# Side-chain replacements in a minibinder for restriction endonuclease subunit S

The target was bacterial restriction endonuclease subunit S, possibly a single domain of it.

Target sequence: MPEHWAIPALKFLLSTPITDGPHETPVPAEPQDGIVFISAEAVSSGRINFSKAWGYISRADHKRYSRKYKPQQGDIYMVKSGATTGITAMVEDNREFNIWSPLAAIRANSETAPKFLLYALRSTEFQAGVALNWSYGTQQNIGMNVLENLPLPIPPYKEQATIAATLERETARIDALIGKAEQSITLLKERRSAFITAAVTGQIDLRGKQ

Starting binder sequence: MKLTKKQQKLMNGLLEEHKEEVKKQIEEKGKYDKKNVYEFAKYFIRRKLGIKDEEFVEELADQYMENFKDLQ

The two are predicted to dock like this:
């Protein structure tokens, strides 16, 4: 680690204490009348997938919940309980929604670049700290106070922005390559299956092909 | 009737999150809204699992609610 980097506790990089969604069951609503409400499943891929929301909540509940926490572009969610504890995703736009209690909301302060913070929280070192500090009951859990006190390395703000921009660009390139490779694997598996099926149902004749 | 593997996974996922949320309500307030938990379960079964048979919806919601009786 470079000498000019600091290793503060996470809480010193935030504009507000870590908070979560409401600790109650919201009143459900129909999509046209309500606000989309997400939990751990919607963020388990590392991005917010609103199609995986548990449902919709009433606008009245959304307004009331928003007194505690209102989603803001640049916010980072971390799963703090369940099988996907530690997984992170960022709020990428200004759409209206809210979150349930398994999601910890992490908001960078003015001296911390949100994209840098996202990647720092995903680092092997930080995630090892999360795992070492899990509570176990029914599921894996990490408390928000424990999370706030975990250390992470941080450079001066200008270096954060440069590093984050480079990471964003290079990981997007790598992810695109991974996506193409996964498509190719899927297609090859389909061809393998079709060939086997054709041969064992007599659709093709493999006798004499050695 | 029985759930598909995908439906069961979705149901279990909701149940595990909901139990933790209810445990927090009991710790903080000494109680939780059982009626609202039941209505939310039926909503989820109808909307996310796509189940249209109301007798089956109610059967699943009743089974769902059994998971909360030991959270005292």
């Amino acid at each position: 680690m470079p000498e000019h980097w600091a290793i503060p506790a996470l809480k010193f990089l935030l504009s507000t204490p870590i908070t979560d969604g409401p600790h109650e069951t919201p009143v459900p609503a129909e999509p046209q009348d309500g606000i989309v409400f997400i939990s751990a499943e919607a963020v388990s891929s590392g991005r917010i997938n609103f199609s995986k929301a548990w449902g919709y909540i009433s606008r009245a509940d959304h307004k009331r919940y928003s007194r505690k926490y209102k989603p803001q572009q640049g916010d980072i969610y971390m799963v703090k309980s369940g099988a996907t504890t530690g997984i992170t995703a960022m709020v990428e736009d200004n759409r209206e929604f809210n979150i349930w209690s398994p999601l910890a909301a992490i908001r960078a302060n003015s001296e911390t670049a949100p994209k840098f913070l996202l990647y720092a929280l995903r680092s092997t070192e930080f995630q090892a700290g999360v795992a070492l500090n899990w509570s176990y009951g029914t599921q894996q859990n990490i408390g928000m106070n424990v999370l706030e006190n975990l250390p992470l390395p941080i450079p001066p703000y200008k270096e954060q922005a440069t590093i984050a921009a480079t990471l964003e660009r290079e990981t997007a390139r790598i992810d695109a390559l991974i996506g193409k490779a996964e498509q190719s694997i899927t297609l090859l598996k389909e061809r393998r299956s079709a060939f086997i099926t054709a041969a064992v149902t007599g659709q093709i004749d493999l006798r004499g092909k050695q | 009737m029985k759930l598909t593997k995908k439906q069961q996974k979705l149901m279990n996922g909701l149940l595990e999150e909901h139990k933790e949320e209810v445990k927090k309500q009991i710790e903080e307030k000494g109680k939780y809204d059982k009626k609202n938990v039941y209505e939310f379960a039926k909503y989820f079964i109808r909307r996310k699992l796509g189940i249209k048979d109301e007798e089956f919806v109610e059967e699943l919601a009743d089974q769902y609610m059994e998971n909360f009786k030991d959270l005292q």

All structures and outcomes here came from computed predictions, not from measurements.

## 1. E21K

E21K yielded a far looser predicted binder than the start, which remained the working design. On the binder's first helix, Glu21 had rested against target His23 and Trp100 and hydrogen-bonded to the backbone of target Glu24. With lysine, the binder could not be placed reliably, suggesting that positive charge or extra length suited this spot poorly.

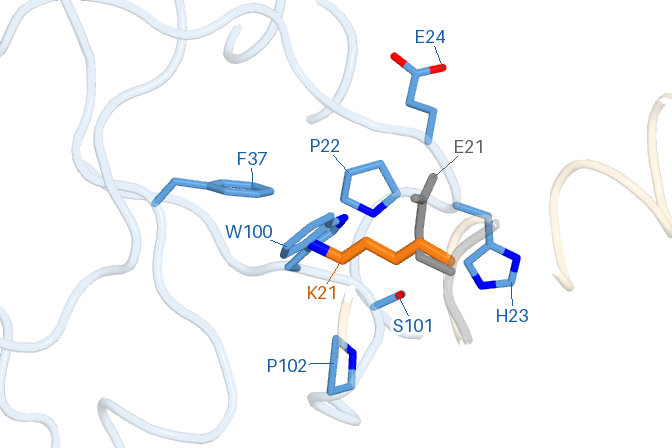
E21K overlaid on the earlier pose, with the old side chain gray, the new one orange, and target residues, including His23, Glu24 and Trp100, blue. Each close-up shows one of several predicted models, with close polar atoms joined by dashes; the text counts only contacts that most of the models share.

## 2. E17Y/F44E

The predicted effect of E17Y/F44E on binding was strongly unfavorable, and the pair was dropped. Binder Glu17, on the first helix, had hydrogen-bonded to target Ser39 and Trp54, while Phe44, on the second, lay against that same tryptophan. No dependable complex emerged; either lost hydrogen bonds or a charge replacing an aromatic ring could have been responsible.

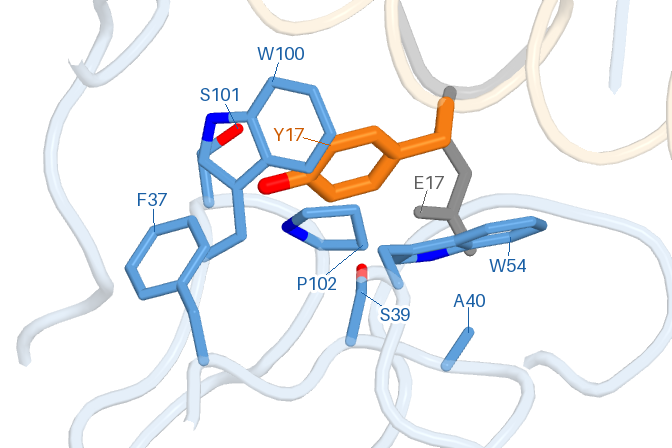
E17Y on the earlier pose, near target Ser39, Trp54 and Pro102.

## 3. E21Y/R47Q

The modelled affinity of E21Y/R47Q fell far below that of the working design. Tyrosine brought a bulky ring to binder position 21, and glutamine replaced the second-helix arginine that had touched target Pro31. The binder's placement became uncertain, the two effects could not be separated, and neither replacement was kept.

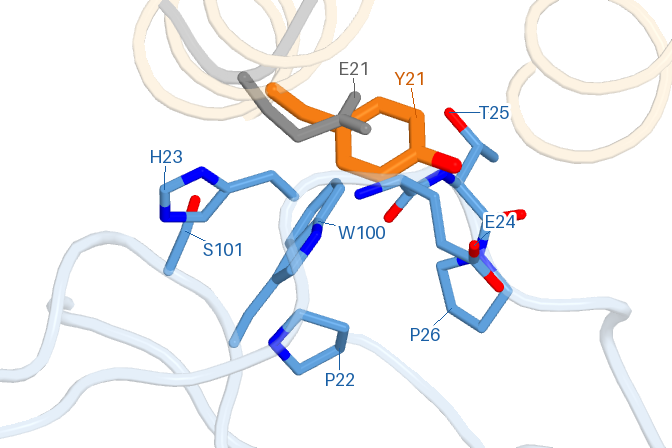
E21Y on the earlier pose, near target His23, Glu24 and Trp100.

## 4. E17Y

Against the working design, E17Y alone was predicted to bind far worse and was discarded. This single replacement was enough to leave the complex ill defined. Tyrosine probably could not reproduce the smaller carboxylate's hydrogen bonds to target Ser39 and Trp54 while fitting beside Pro102.

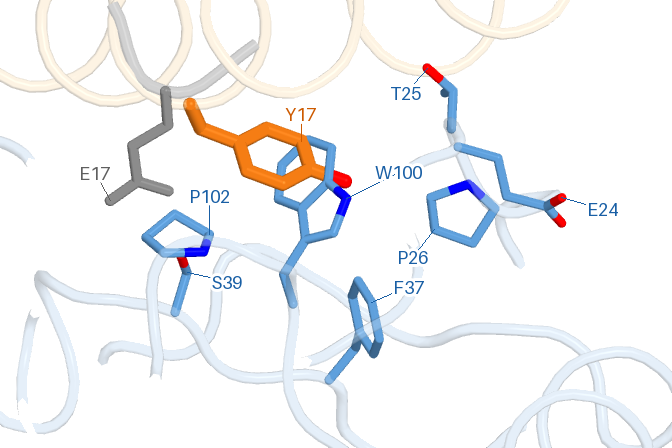
E17Y on the earlier pose, near target Ser39, Trp100 and Pro102.

## 5. L14W/K23N

L14W/K23N gave a much weaker predicted binder and was set aside. On the first helix, Leu14 had leaned on target Trp54, whereas Lys23 only grazed target Thr138. Crowding by the large indole was plausible, but there was no trustworthy structure or single replacement to confirm it.

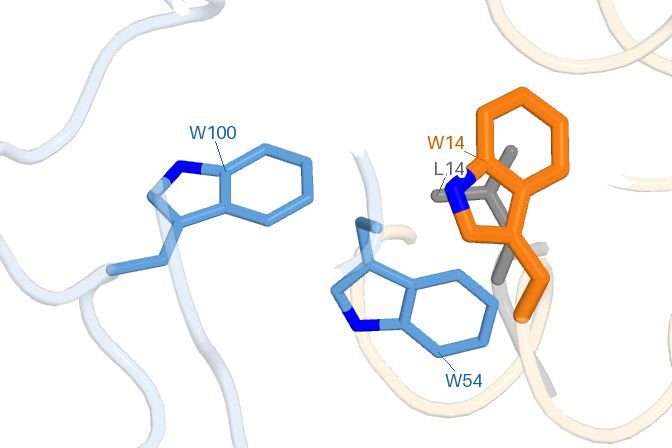
L14W on the earlier pose, near target Trp54 and Trp100.

## 6. H18V/F44L

The computed effect of H18V/F44L was sharply unfavorable, so the working design stood. Binder His18, on the first helix, had hydrogen-bonded to target Thr25 and touched Trp100. Valine's side chain could not form that bond, and leucine at binder position 44 offered target Trp54 no aromatic face. Either loss might have explained the poorly defined complex.

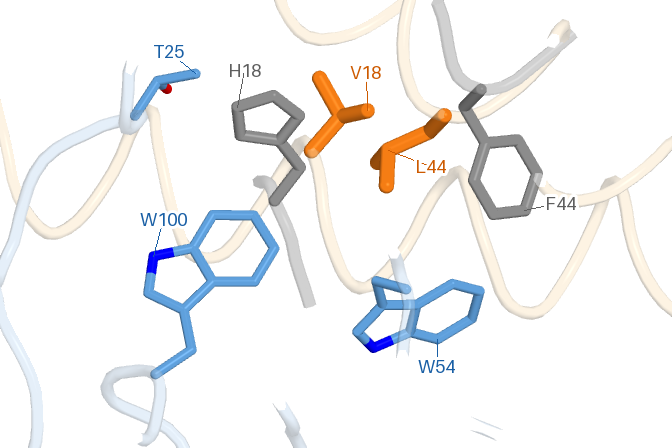
H18V/F44L on the earlier pose, near target Thr25, Trp54 and Trp100.

## 7. E17Y/Y43S

The expected affinity of E17Y/Y43S trailed the working design's by a wide margin, and neither replacement survived. Binder Tyr43, on the second helix, had covered target Pro28, Ala29 and Gly55 and hydrogen-bonded to the backbones of Ala29 and Tyr56. Serine was probably too small to do likewise, but E17Y alone had already unsettled the complex, leaving serine's cost unknown.

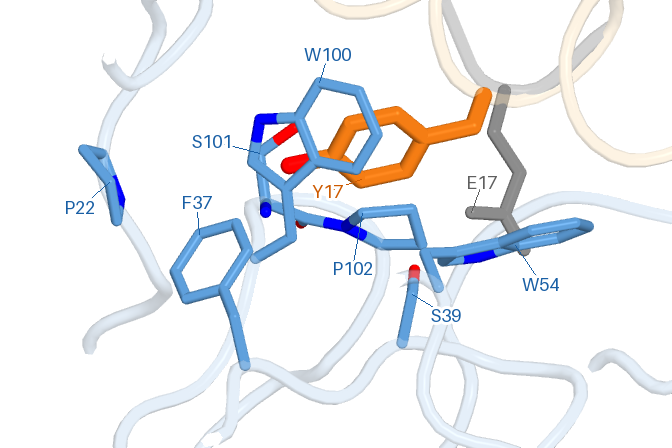
E17Y on the earlier pose, near target Ser39, Trp54 and Trp100.

## 8. H18N

Compared with the working design, H18N came out far worse in predicted binding and was dropped. Although asparagine could still form hydrogen bonds, no reliable arrangement appeared. The site seemed to need histidine's ring, which valine also lacked, to bond with target Thr25 while lying against Trp100.

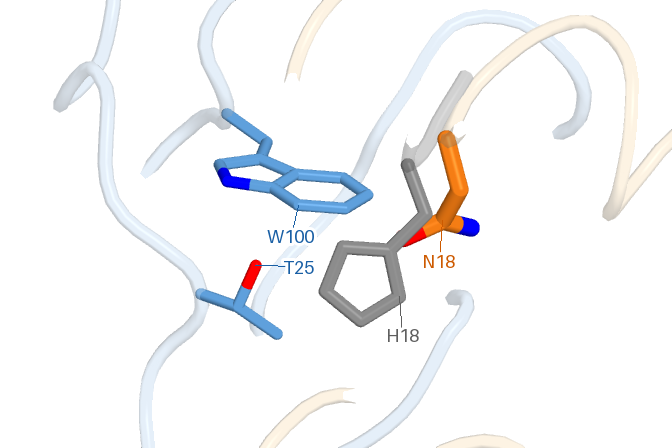
H18N with target Thr25 and Trp100.

## 9. E20A/F40I

E20A/F40I produced a far looser predicted binder and was not kept. First-helix Glu20 had merely brushed target Thr138, while second-helix Phe40 sat against target Thr25 and Pro28. Trading a flat ring for a branched side chain seemed the likelier reason the placement became doubtful, though neither replacement was tested alone.

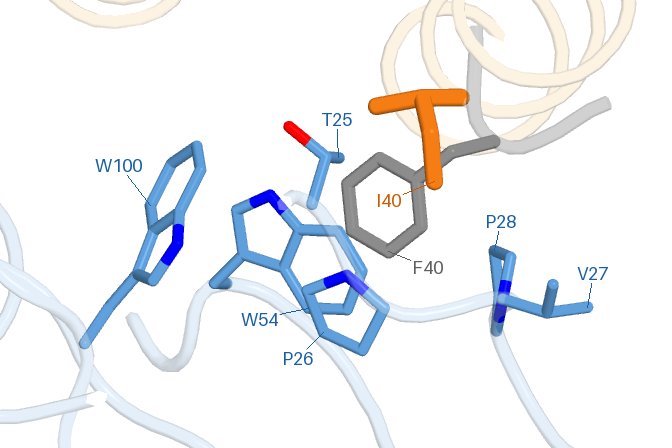
F40I with target Thr25, Pro28 and Trp54.

## 10. K48A

K48A had a strongly unfavorable effect on modelled binding, leaving the working design unchanged. Binder Lys48, on the second helix, had hydrogen-bonded to the backbone of target Ala53 and lain along Trp54. Alanine had neither the reach nor the amino group, which probably explained why no convincing complex formed.

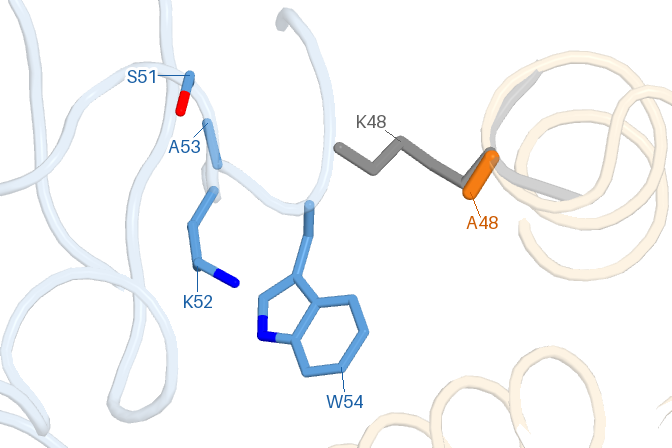
K48A on the earlier pose, near target Ala53 and Trp54.

## 11. E20N

The predicted affinity conferred by E20N exceeded that of the working design, and the replacement was carried forward. Where binder Glu20 had hardly reached target Thr138, the shorter, neutral Asn20 hydrogen-bonded to target Ser81.

Neighboring binder Glu21 also changed partners, leaving target His23 and the Glu24 backbone to bond with Ser81 and rest against Pro102. Binder His18 lost its packing against target Thr25. Engaging the target's Ser81 loop apparently outweighed these losses.

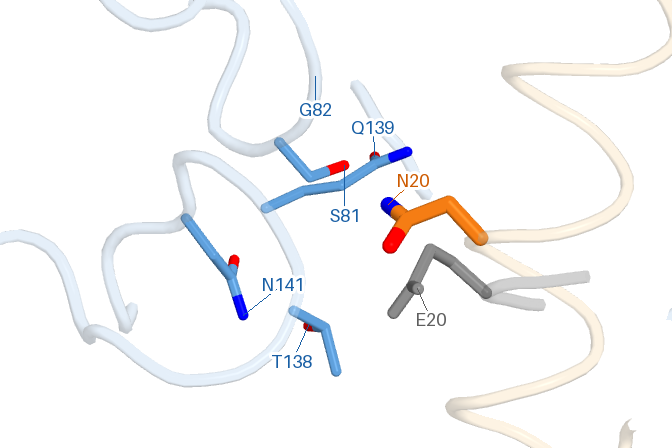
E20N with target Ser81, Thr138 and Gln139.

## 12. K24L/E28N

Relative to the new working design, K24L/E28N was computed to bind far worse and was discarded. On the first helix, Lys24 had hydrogen-bonded to target Ser81 despite the nearby positive charge of target Lys80; leucine only skimmed target His23. Binder Glu28 had bonded to and packed against that histidine, but asparagine made no lasting contact.

Binder Glu21 also slipped back to its former partners. Any relief of charge repulsion seemed too small to repay the lost polar contacts.

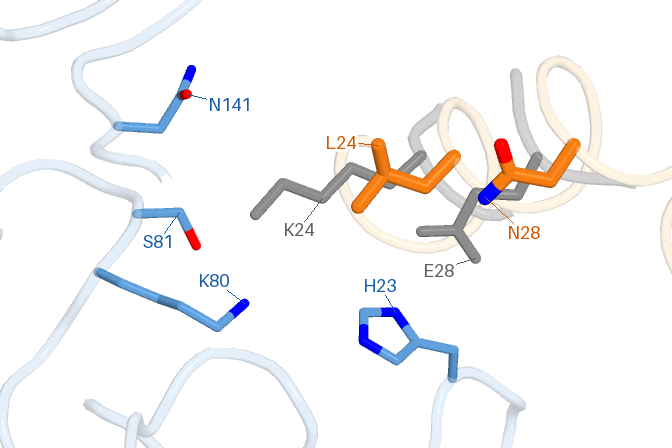
K24L/E28N with target His23, Lys80 and Ser81.

## 13. I45V/K48R

I45V/K48R yielded a tighter predicted binder, which became the working design. Binder Lys48 had been bonding to the backbones of target Ser51 and Ala53. Arginine kept the Ala53 bond and added a salt bridge to Glu41, on a target helix. Position 45, on the binder's second helix, made no persistent target contact before or after, so arginine's longer reach was the likelier, though unproven, explanation.

Elsewhere, binder Glu16, Glu17 and Lys24 gained contacts with target Gln139, Ala40 and Asn141, respectively. Binder Leu14 eased away from target Trp54, and binder Tyr43 lost its bond to target Ala29.

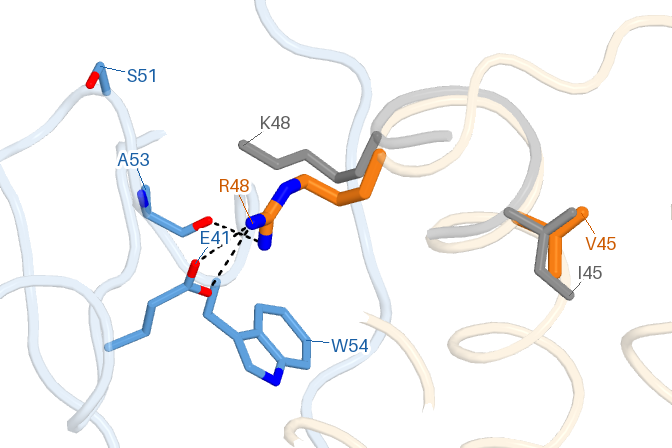
I45V/K48R with target Glu41, Ser51, Ala53 and Trp54.

## 14. L14K/N36R

The predicted effect of L14K/N36R was favorable, and both replacements joined the working design. Second-helix Asn36 had touched target Thr25 and bonded to its backbone. Arginine preserved both interactions, reached target Val27 and formed a salt bridge with target Glu24, although it approached the positive target Arg64.

Binder position 14 only grazed target Trp54, whether leucine or lysine. The contacts therefore pointed toward Arg36, but its contribution was not isolated.

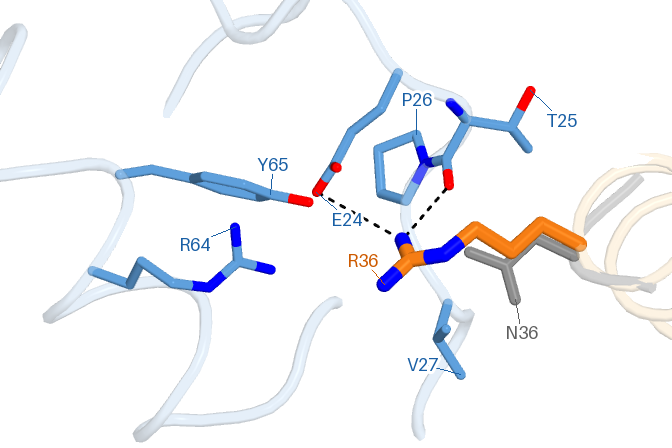
N36R with target Glu24, Thr25, Val27 and Arg64.

## 15. E17D/R47K

The modelled affinity of E17D/R47K trailed that of the working design, and the pair was dropped. Binder Glu17 had bonded to target Ser39 and the Ala40 backbone while resting against Trp100 and Pro102. Aspartate, one methylene shorter, lost these contacts and sat near the similarly charged target Glu41.

That glutamate exchanged its salt bridge with binder Arg48 for one with binder Lys14. Because binder Lys47 preserved arginine's bridge to target Glu30, the shortening at position 17 seemed the main cost.

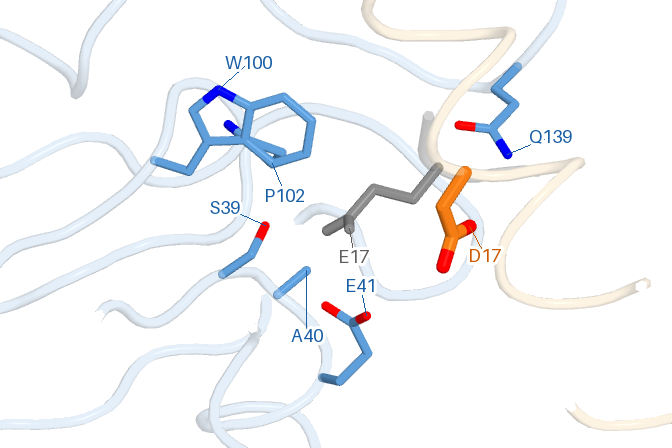
E17D with target Ser39, Ala40, Glu41 and Trp100.

## 16. E21V/R36Q

E21V/R36Q was predicted to bind about as well as the working design, which was retained. Binder Val21 gave up glutamate's hydrogen bonds to target Ser81 and Ser101 but nestled against His23, Trp100 and Pro102. Binder Gln36 lost the salt bridge to target Glu24, yet stayed against Thr25 and Val27 and bonded to the Pro26 backbone.

Nonpolar packing and less repulsion from target Arg64 may have offset the losses, or one replacement may have masked the other.

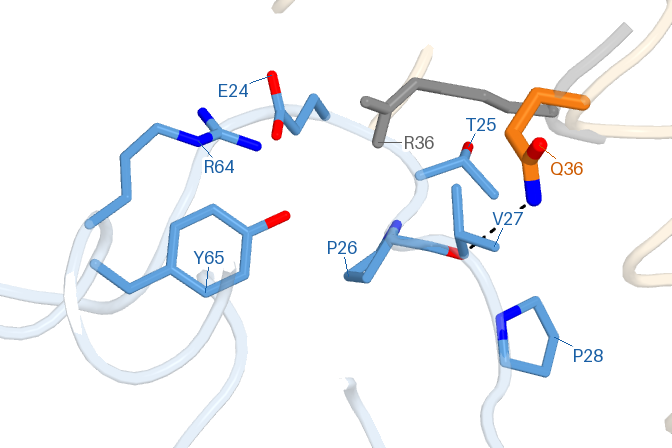
R36Q with target Glu24, Thr25, Pro26 and Val27.

## 17. E21R

E21R yielded a far looser predicted binder and was not adopted. Like glutamate, binder Arg21 bonded to target Ser81 and Ser101 and touched Trp100 and Pro102, so its own contacts did not explain the drop.

Nearby, binder Glu17 lost contact with target Trp100, and binder Lys24 lost its bond to target Ser81. Together with the lysine and tyrosine designs, this suggested that position 21 tolerated extra bulk or positive charge poorly.

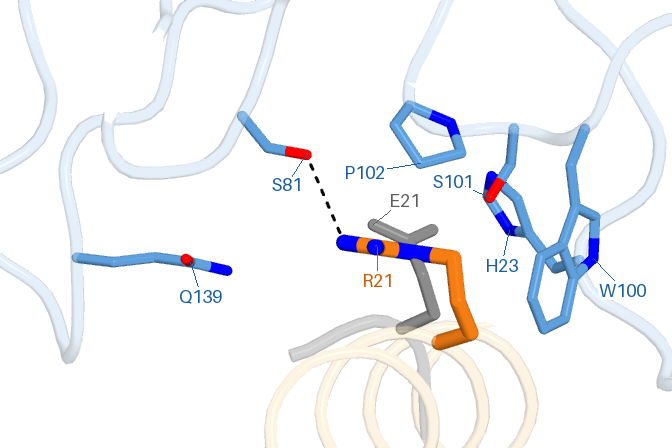
E21R with target Ser81, Trp100, Ser101 and Pro102.

## The final design and what the target favored

The best design carried L14K/E20N/N36R/I45V/K48R. It was predicted to bind far better than the start, with a confidently modelled interface.

Final binder sequence: MKLTKKQQKLMNGKLEEHKNEVKKQIEEKGKYDKKRVYEFAKYFVRRRLGIKDEEFVEELADQYMENFKDLQ

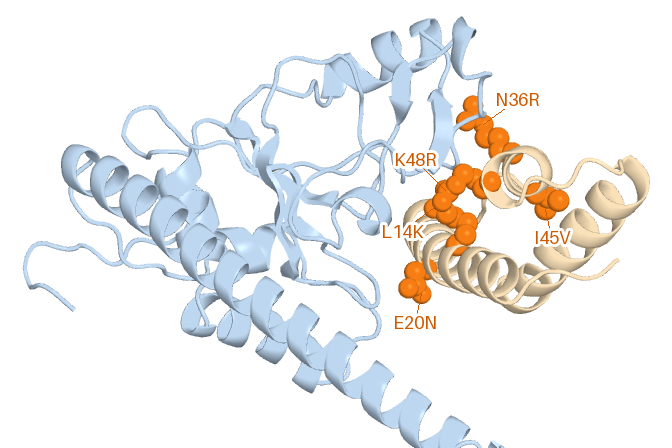
The final complex, with the target pale blue, the binder pale orange and the replaced side chains as orange spheres.

On the binder's first helix, the predictions favored glutamate at 17 to reach target Ser39 and Ala40, histidine at 18 against target Thr25 and Trp100, and asparagine at 20. Position 21 suited glutamate beside target Ser81 and Ser101, with valine tolerated in one paired design. Binder Lys24 and Glu28 appeared worth keeping as polar partners for target Ser81 and His23.

On the second helix, the favored design placed aromatic Phe40 against target Trp54 and Tyr43 against target Pro28 and Gly55. Binder arginines at 36, 47 and 48 paired with target Glu24, Glu30 and Glu41, respectively.

The predictions argued against shortening or enlarging binder residue 17, removing the ring at 18, putting a large or positive residue at 21, and trimming 48 to alanine.